Side-chain edits to a minibinder against a family 2 glycosyl transferase

The target is a family 2 glycosyl transferase from Aurantimonadaceae, and the sequence used here may represent a single domain of the protein.

Target sequence: MVSVIIEAGEDPHALAASLSTLVSGAVEGMVREVVVIDRGLDAATRKVADHAGCRIAAGESLAAIIGLSRGNWLLLLEAGARLSIDWTEAVATHIGDVEGRALTPRAARFSRAKRDQPGFFARFTGRRTALVEGLLVPKPQAIGLAKGAGTLEEMAKGLATTRLAATVRPRLPASRG

The site is largely helical. One stretch of the target presents A16, L19, S20, L22, V23, A26 and V27, a mostly nonpolar surface flanked by H13 and E28. A second contributes V48, H51 and A52, while loop and strand residues, including M1, G29, V31, R32, E33 and G53, complete the site.

The binder has 69 residues and starts from this sequence: RRELRERFERFLREAGRVDPAAAELFRRWRERFLRGLDDPEQSPQVELAFKMLAVAFEVAVEDRRRRRR

Its helix 3 supplies most of the starting interface, and its helix 2 rests against target V23 and V27. All structures and binding outcomes described here come from computation, and none has been measured. Each design is made from, and ranked against, the best one so far, called the working design. Edits always refer to binder positions.

1. With R32->H/E58->I, the design ranks about the same as the start. In helix 2, histidine lies against target V27 as arginine does. In helix 3, E58 only grazes target H51, and isoleucine finds no lasting partner. The interface changes little, and neither edit is kept.

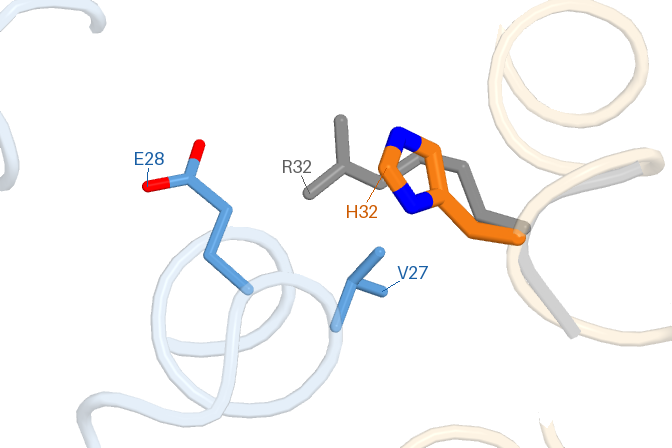
The R32->H edit beside target V27 and E28, with the old side chain in gray, the new one in orange and target residues in blue. Here and below, any dashes link polar atoms that lie close in one sampled model; the text counts only contacts that most of the models share.

2. Q45->M/A49->G ranks better. Both positions lie in helix 3. Q45 contacts target G29 and R32, and methionine extends this to M1 and V31, plausibly because a flexible nonpolar chain suits those hydrophobic loop residues. A49 sits against target A26 and V27, whereas glycine only brushes that surface and may let the helix settle differently. Elsewhere, the binder gains packing against target E28, E33 and V48 and loses some against V34, A52 and G53. The effects of the edits cannot be separated, and both enter the working design.

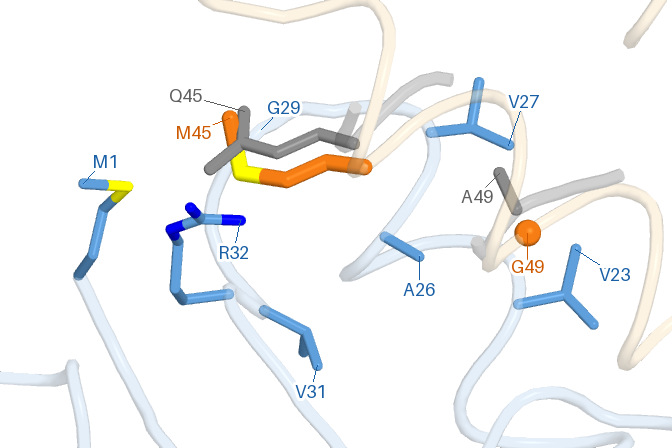
Q45->M/A49->G, shown with target M1, V23, A26, V27, G29, V31 and R32.

3. The design carrying M45->L/M52->W/A56->L ranks far worse and is set aside. In the working design, M45 covers the target loop, M52 lies against target L19, L22 and V23, and A56 faces target S20. The edited binder cannot be placed reliably, so its contacts are unknown. Crowding by the larger tryptophan and leucine in the middle of helix 3 is a reasonable guess.

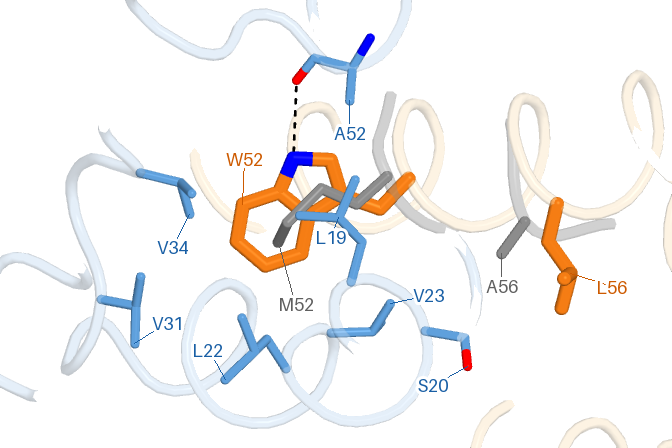
M52->W/A56->L among target residues including L19, S20, L22 and V23.

4. M52->L/V55->A ranks worse. Leucine retains the methionine's contacts with target L19, L22 and V23 and adds V34. Alanine, a turn further along helix 3, keeps target H51 and A52 but loses V48, while binder E58 gains a hydrogen bond to target H51. These mixed changes do not clearly explain the decline, and the pair is dropped.

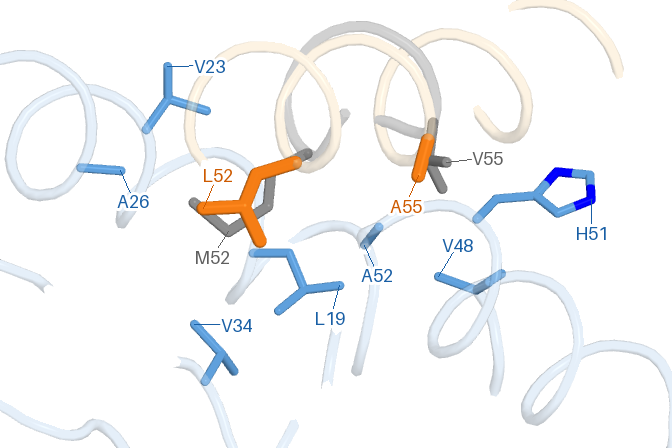
M52->L/V55->A near target L19, V23, V34, V48, H51 and A52.

5. After R32->K/F33->K/L48->A, the design ranks far worse. Beforehand, binder R32 meets target V27 and E28, F33 in helix 2 skims target V27, and L48 in helix 3 rests on target A26 and E33. No dependable complex emerges afterwards. Shortening the leucine may remove useful packing, and lysine at position 33 may bring charge too near a nonpolar patch. The working design stands.

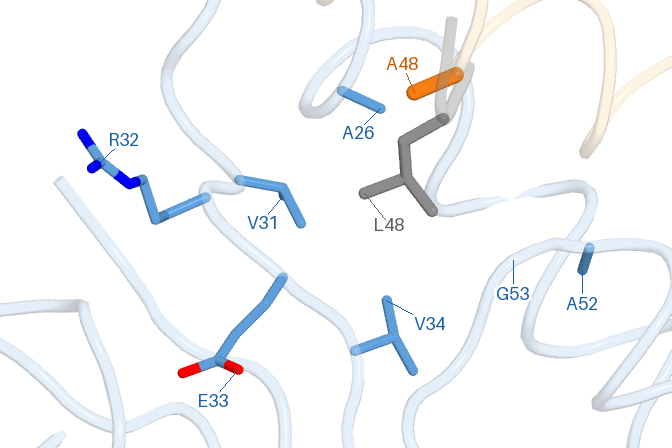
L48->A with surrounding target residues, including A26, E33 and G53.

6. G49->E/L53->V/R66->K also ranks far worse and is discarded. Along helix 3, G49 lies close over target V23, A26 and V27, L53 contacts target V23, and R66 just reaches target H13. The new arrangement is uncertain. Glutamate at position 49 is a likely source of trouble, since it puts bulk and charge against a close hydrophobic surface, although the other edits may contribute.

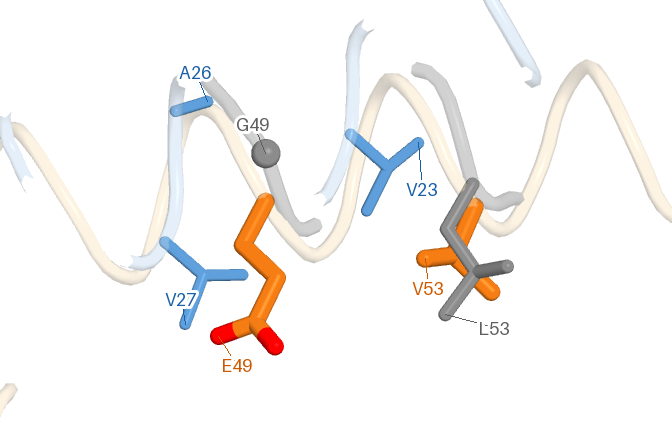
G49->E/L53->V opposite target V23, A26 and V27.

7. F26->Y/K51->R leaves the ranking essentially unchanged. Neither aromatic residue at position 26, in helix 2, holds a steady contact with the target. In helix 3, arginine preserves the lysine's packing against target A52 and adds hydrogen bonds to the backbone of target D50 and H51. These bring no evident gain, perhaps because they only replace bonds to water. Neither edit is carried forward.

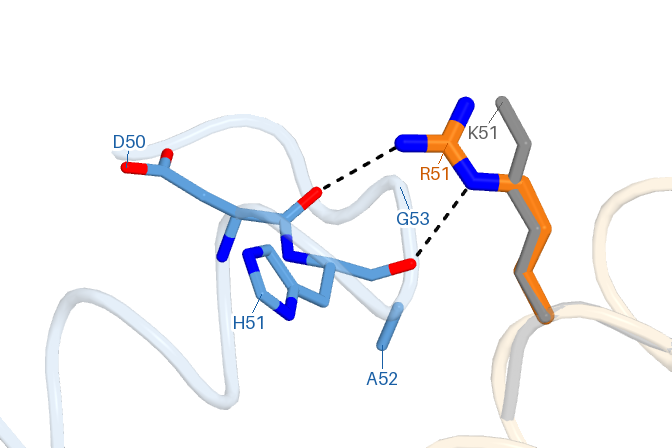
K51->R beside target D50, H51, A52 and G53.

8. The combination M45->Y/M52->V/V55->Y ranks far worse. It alters the binder's contacts with the target loop, with the patch at target L19, L22 and V23, and with target V48, H51 and A52, and no trustworthy placement results. Valine may be too short to stand in for M52, and the rigid tyrosine rings may be hard to accommodate. The edits are rejected.

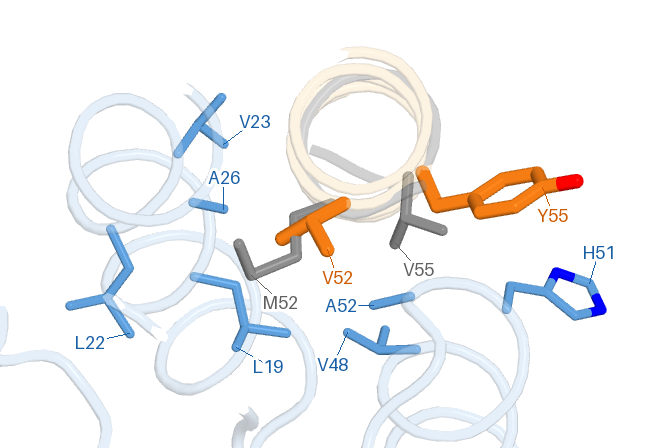
M52->V/V55->Y with target L19, L22, V23, V48, H51 and A52.

9. With F26->Y/V46->A, the design ranks about level with the working design, which is retained. Position 26 again has no persistent partner. V46, in helix 3, makes only glancing contact with target A26 and V27, and alanine still grazes A26. Such a marginal side chain apparently can be shortened at little cost.

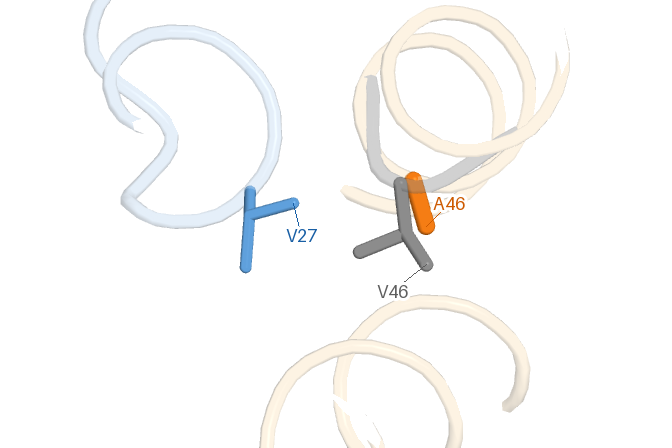
V46->A next to target V27.

10. L25->E/V55->A/A56->V ranks better. Position 25, in helix 2, has no steady target contact before or after. A56 meets only target S20, whereas valine also reaches the nonpolar A16 and L19. Alanine at position 55 again gives up target V48, and the hydrogen bond from binder E58 to target H51 reappears. Binder M52 regains target A52, while V59 loses target H13. Because V55->A also occurs in design 4, which ranks worse, its value may depend on its neighbors: shrinking position 55 while enlarging 56 could seat the helix more snugly. All three edits join the working design.

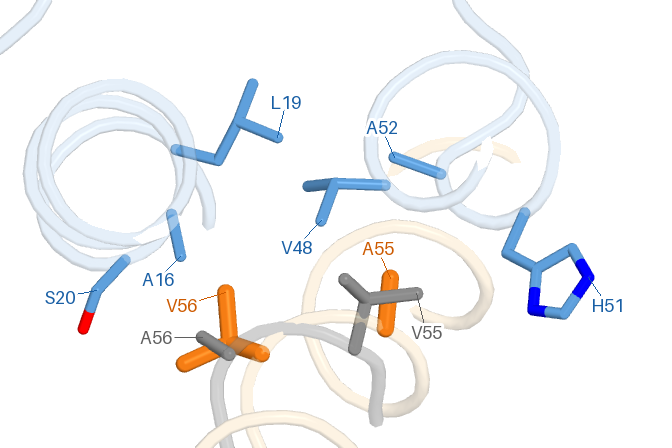
V55->A/A56->V facing target A16, L19, S20, V48, H51 and A52.

11. The design with K51->E/A55->V/V56->I ranks far worse and is not kept. Before the edits, K51 rests on target A52, A55 on target H51 and A52, and V56 on target A16, L19 and S20. Afterwards the binder has no convincing position. Enlarging both 55 and 56 may overfill the interface, and glutamate at 51 may be unwelcome near target D50.

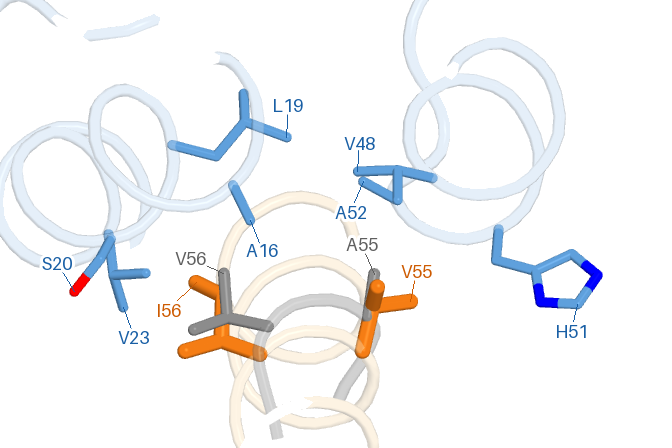
A55->V/V56->I among target residues including A16, L19, S20, H51 and A52.

12. L48->I/L53->F/V59->T ranks far worse as well. The original helix 3 residues make largely nonpolar contacts: L48 with target A26, E33 and G53, L53 with target V23, and V59 with target A16. The new complex is too uncertain to interpret. Altered branching, a bulky ring or an added hydroxyl could each disturb the fit, and none is adopted.

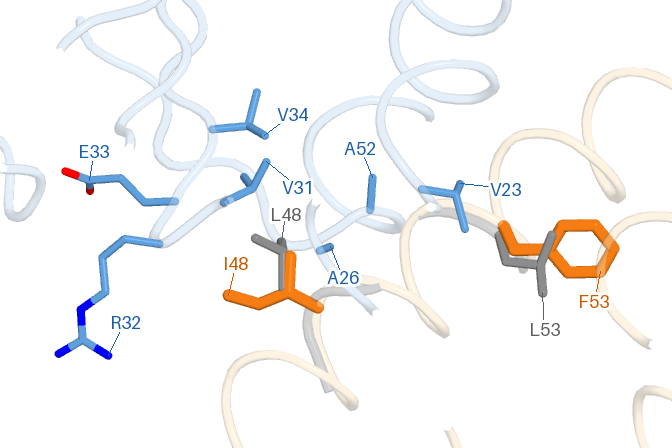
L48->I/L53->F near target V23, A26, V31, R32 and E33.

13. For M45->F/V56->I/D63->Q, the ranking is worse. Phenylalanine touches the same target loop residues as methionine. Isoleucine keeps target L19 and S20 but, despite its greater size, loses A16. Late in helix 3, glutamine stays against target H13 without the hydrogen bond that D63 makes. Either loss could account for the decline, and the working design is unchanged.

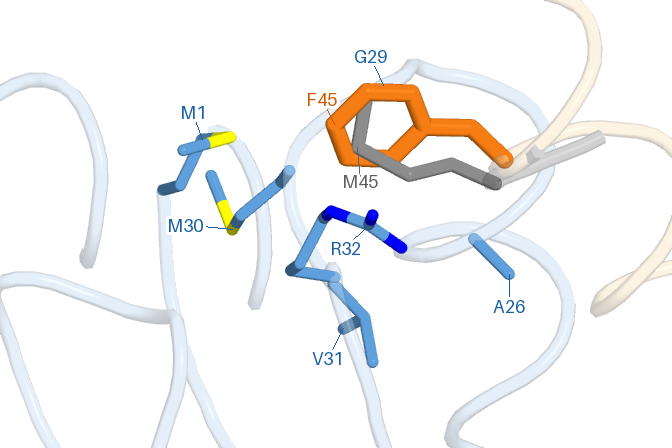
M45->F with target M1, A26, G29, M30, V31 and R32.

14. K51->R/L53->V/E58->D ranks worse and is left behind. Arginine again bonds to the backbone of target D50 and H51, also reaching G53, and valine maintains the contact with target V23. Aspartate, one carbon shorter than glutamate, loses the hydrogen bond to target H51, and binder M52 slips off target A52. These losses may outweigh whatever the arginine adds.

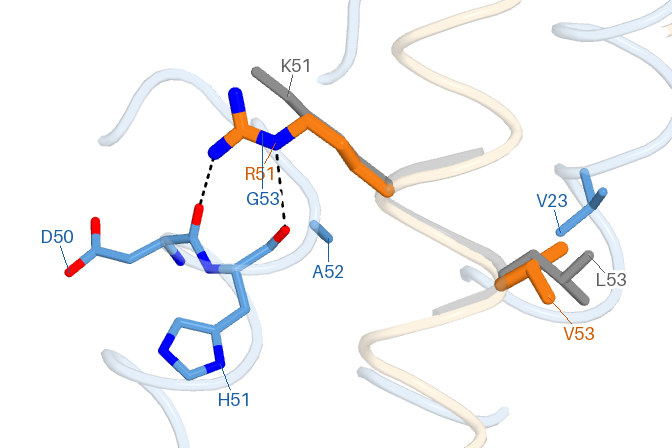
K51->R/L53->V alongside target V23, D50, H51, A52 and G53.

15. With M45->P/V46->A/L53->A, the design ranks far worse. Proline gives up the methionine's packing against target M1, G29, V31 and R32 and merely brushes A26. Position 46 loses its faint contacts, while alanine at 53 still meets target V23. The uncovered target loop is the likeliest cause, particularly as V46->A is tolerated in design 9. The set is discarded.

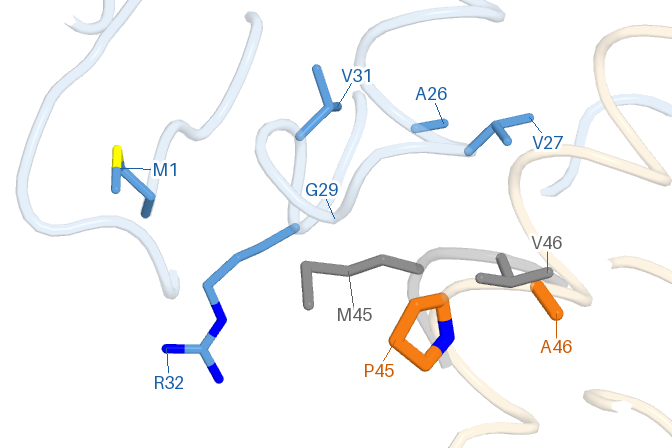
M45->P/V46->A, shown with target M1, A26, V27, G29, V31 and R32.

16. W29->L/R32->K/L53->A ranks better and becomes the working design. In helix 2, leucine covers target V23, S24 and V27 as tryptophan does. Lysine keeps the arginine's salt bridge to target E28 and packs against that residue in place of V27. Alanine at 53 retains target V23. The contacts change too little to explain the gain, though smaller side chains may fit together more easily around target V23. R32->K and L53->A each appear earlier in designs that rank far worse, which shows how little a combined result says about a single edit.

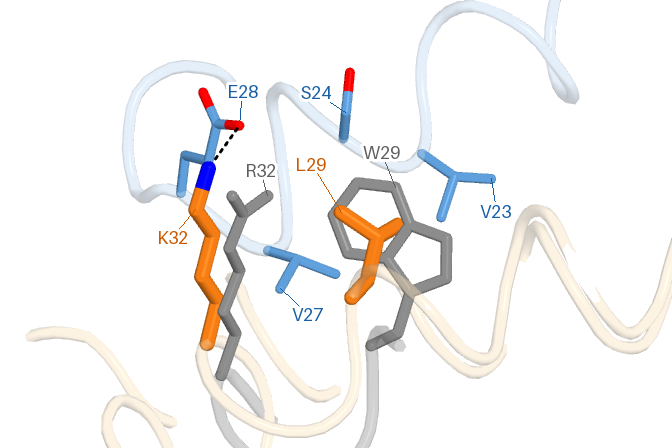
W29->L/R32->K against target V23, S24, V27 and E28.

17. M45->P/G49->A/A60->L ranks far worse and is not adopted. Of the methionine's partners, proline retains only target G29. Alanine at 49 restores the starting contacts with target A26 and V27, and position 60, in helix 3, has no stable contact in either form. As in design 15, lost loop packing is the probable cause, possibly compounded by proline's constraint on the backbone.

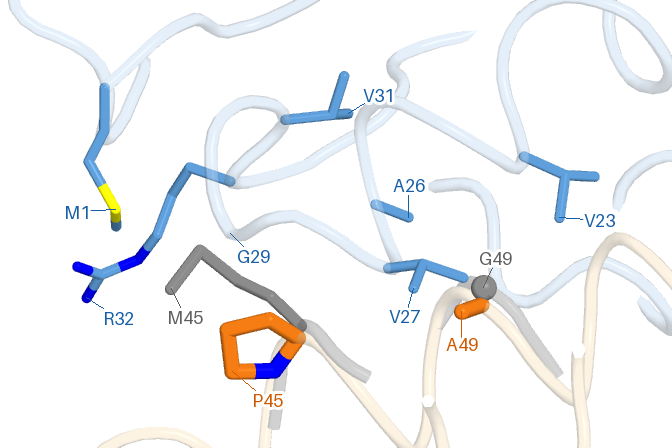
M45->P/G49->A near target M1, V23, A26, V27, G29, V31 and R32.

The best design overall is design 16, which carries L25->E/W29->L/R32->K/Q45->M/G49 in place of A49, together with L53->A/V55->A/A56->V. It ranks far better than the start, and its interface is predicted with confidence.

Final sequence: RRELRERFERFLREAGRVDPAAAEEFRRLREKFLRGLDDPEQSPMVELGFKMAAAVFEVAVEDRRRRRR

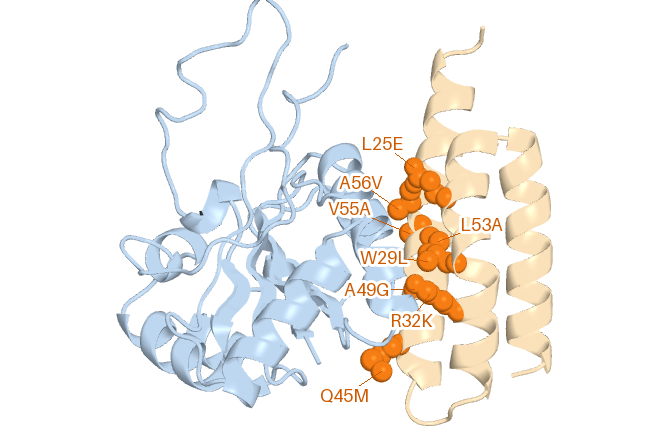
The whole final complex, with the target in pale blue, the binder in pale orange and side chains that differ from the start as orange spheres.

Against this target, the predictions favor a nonpolar face on binder helix 3 with carefully sized side chains. Flexible methionines suit position 45, over target M1, G29, V31 and R32, and position 52, over target L19, L22 and V23. Between them, leucine at 48 covers target A26, E33 and G53. The best combination has small residues at 49, 53 and 55, and valines at 56 and 59 near target A16. Helix 2 adds leucine at 29 and phenylalanine at 26 around target V23. Polar contacts border this face, pairing binder K32 with target E28, E58 with target H51, and D63 with target H13.

The predictions disfavor designs that put proline at 45, replace L48 or M52, bring charge to 33 or 49, place aromatic rings at 53 or 55, exceed valine's size at 56, or lose the hydrogen bonds to the target histidines. Each of these cautions is inferred from edits made in combination. Together they suggest that the site favors close nonpolar packing, with long side chains at 45, 48 and 52 and compact ones beside them.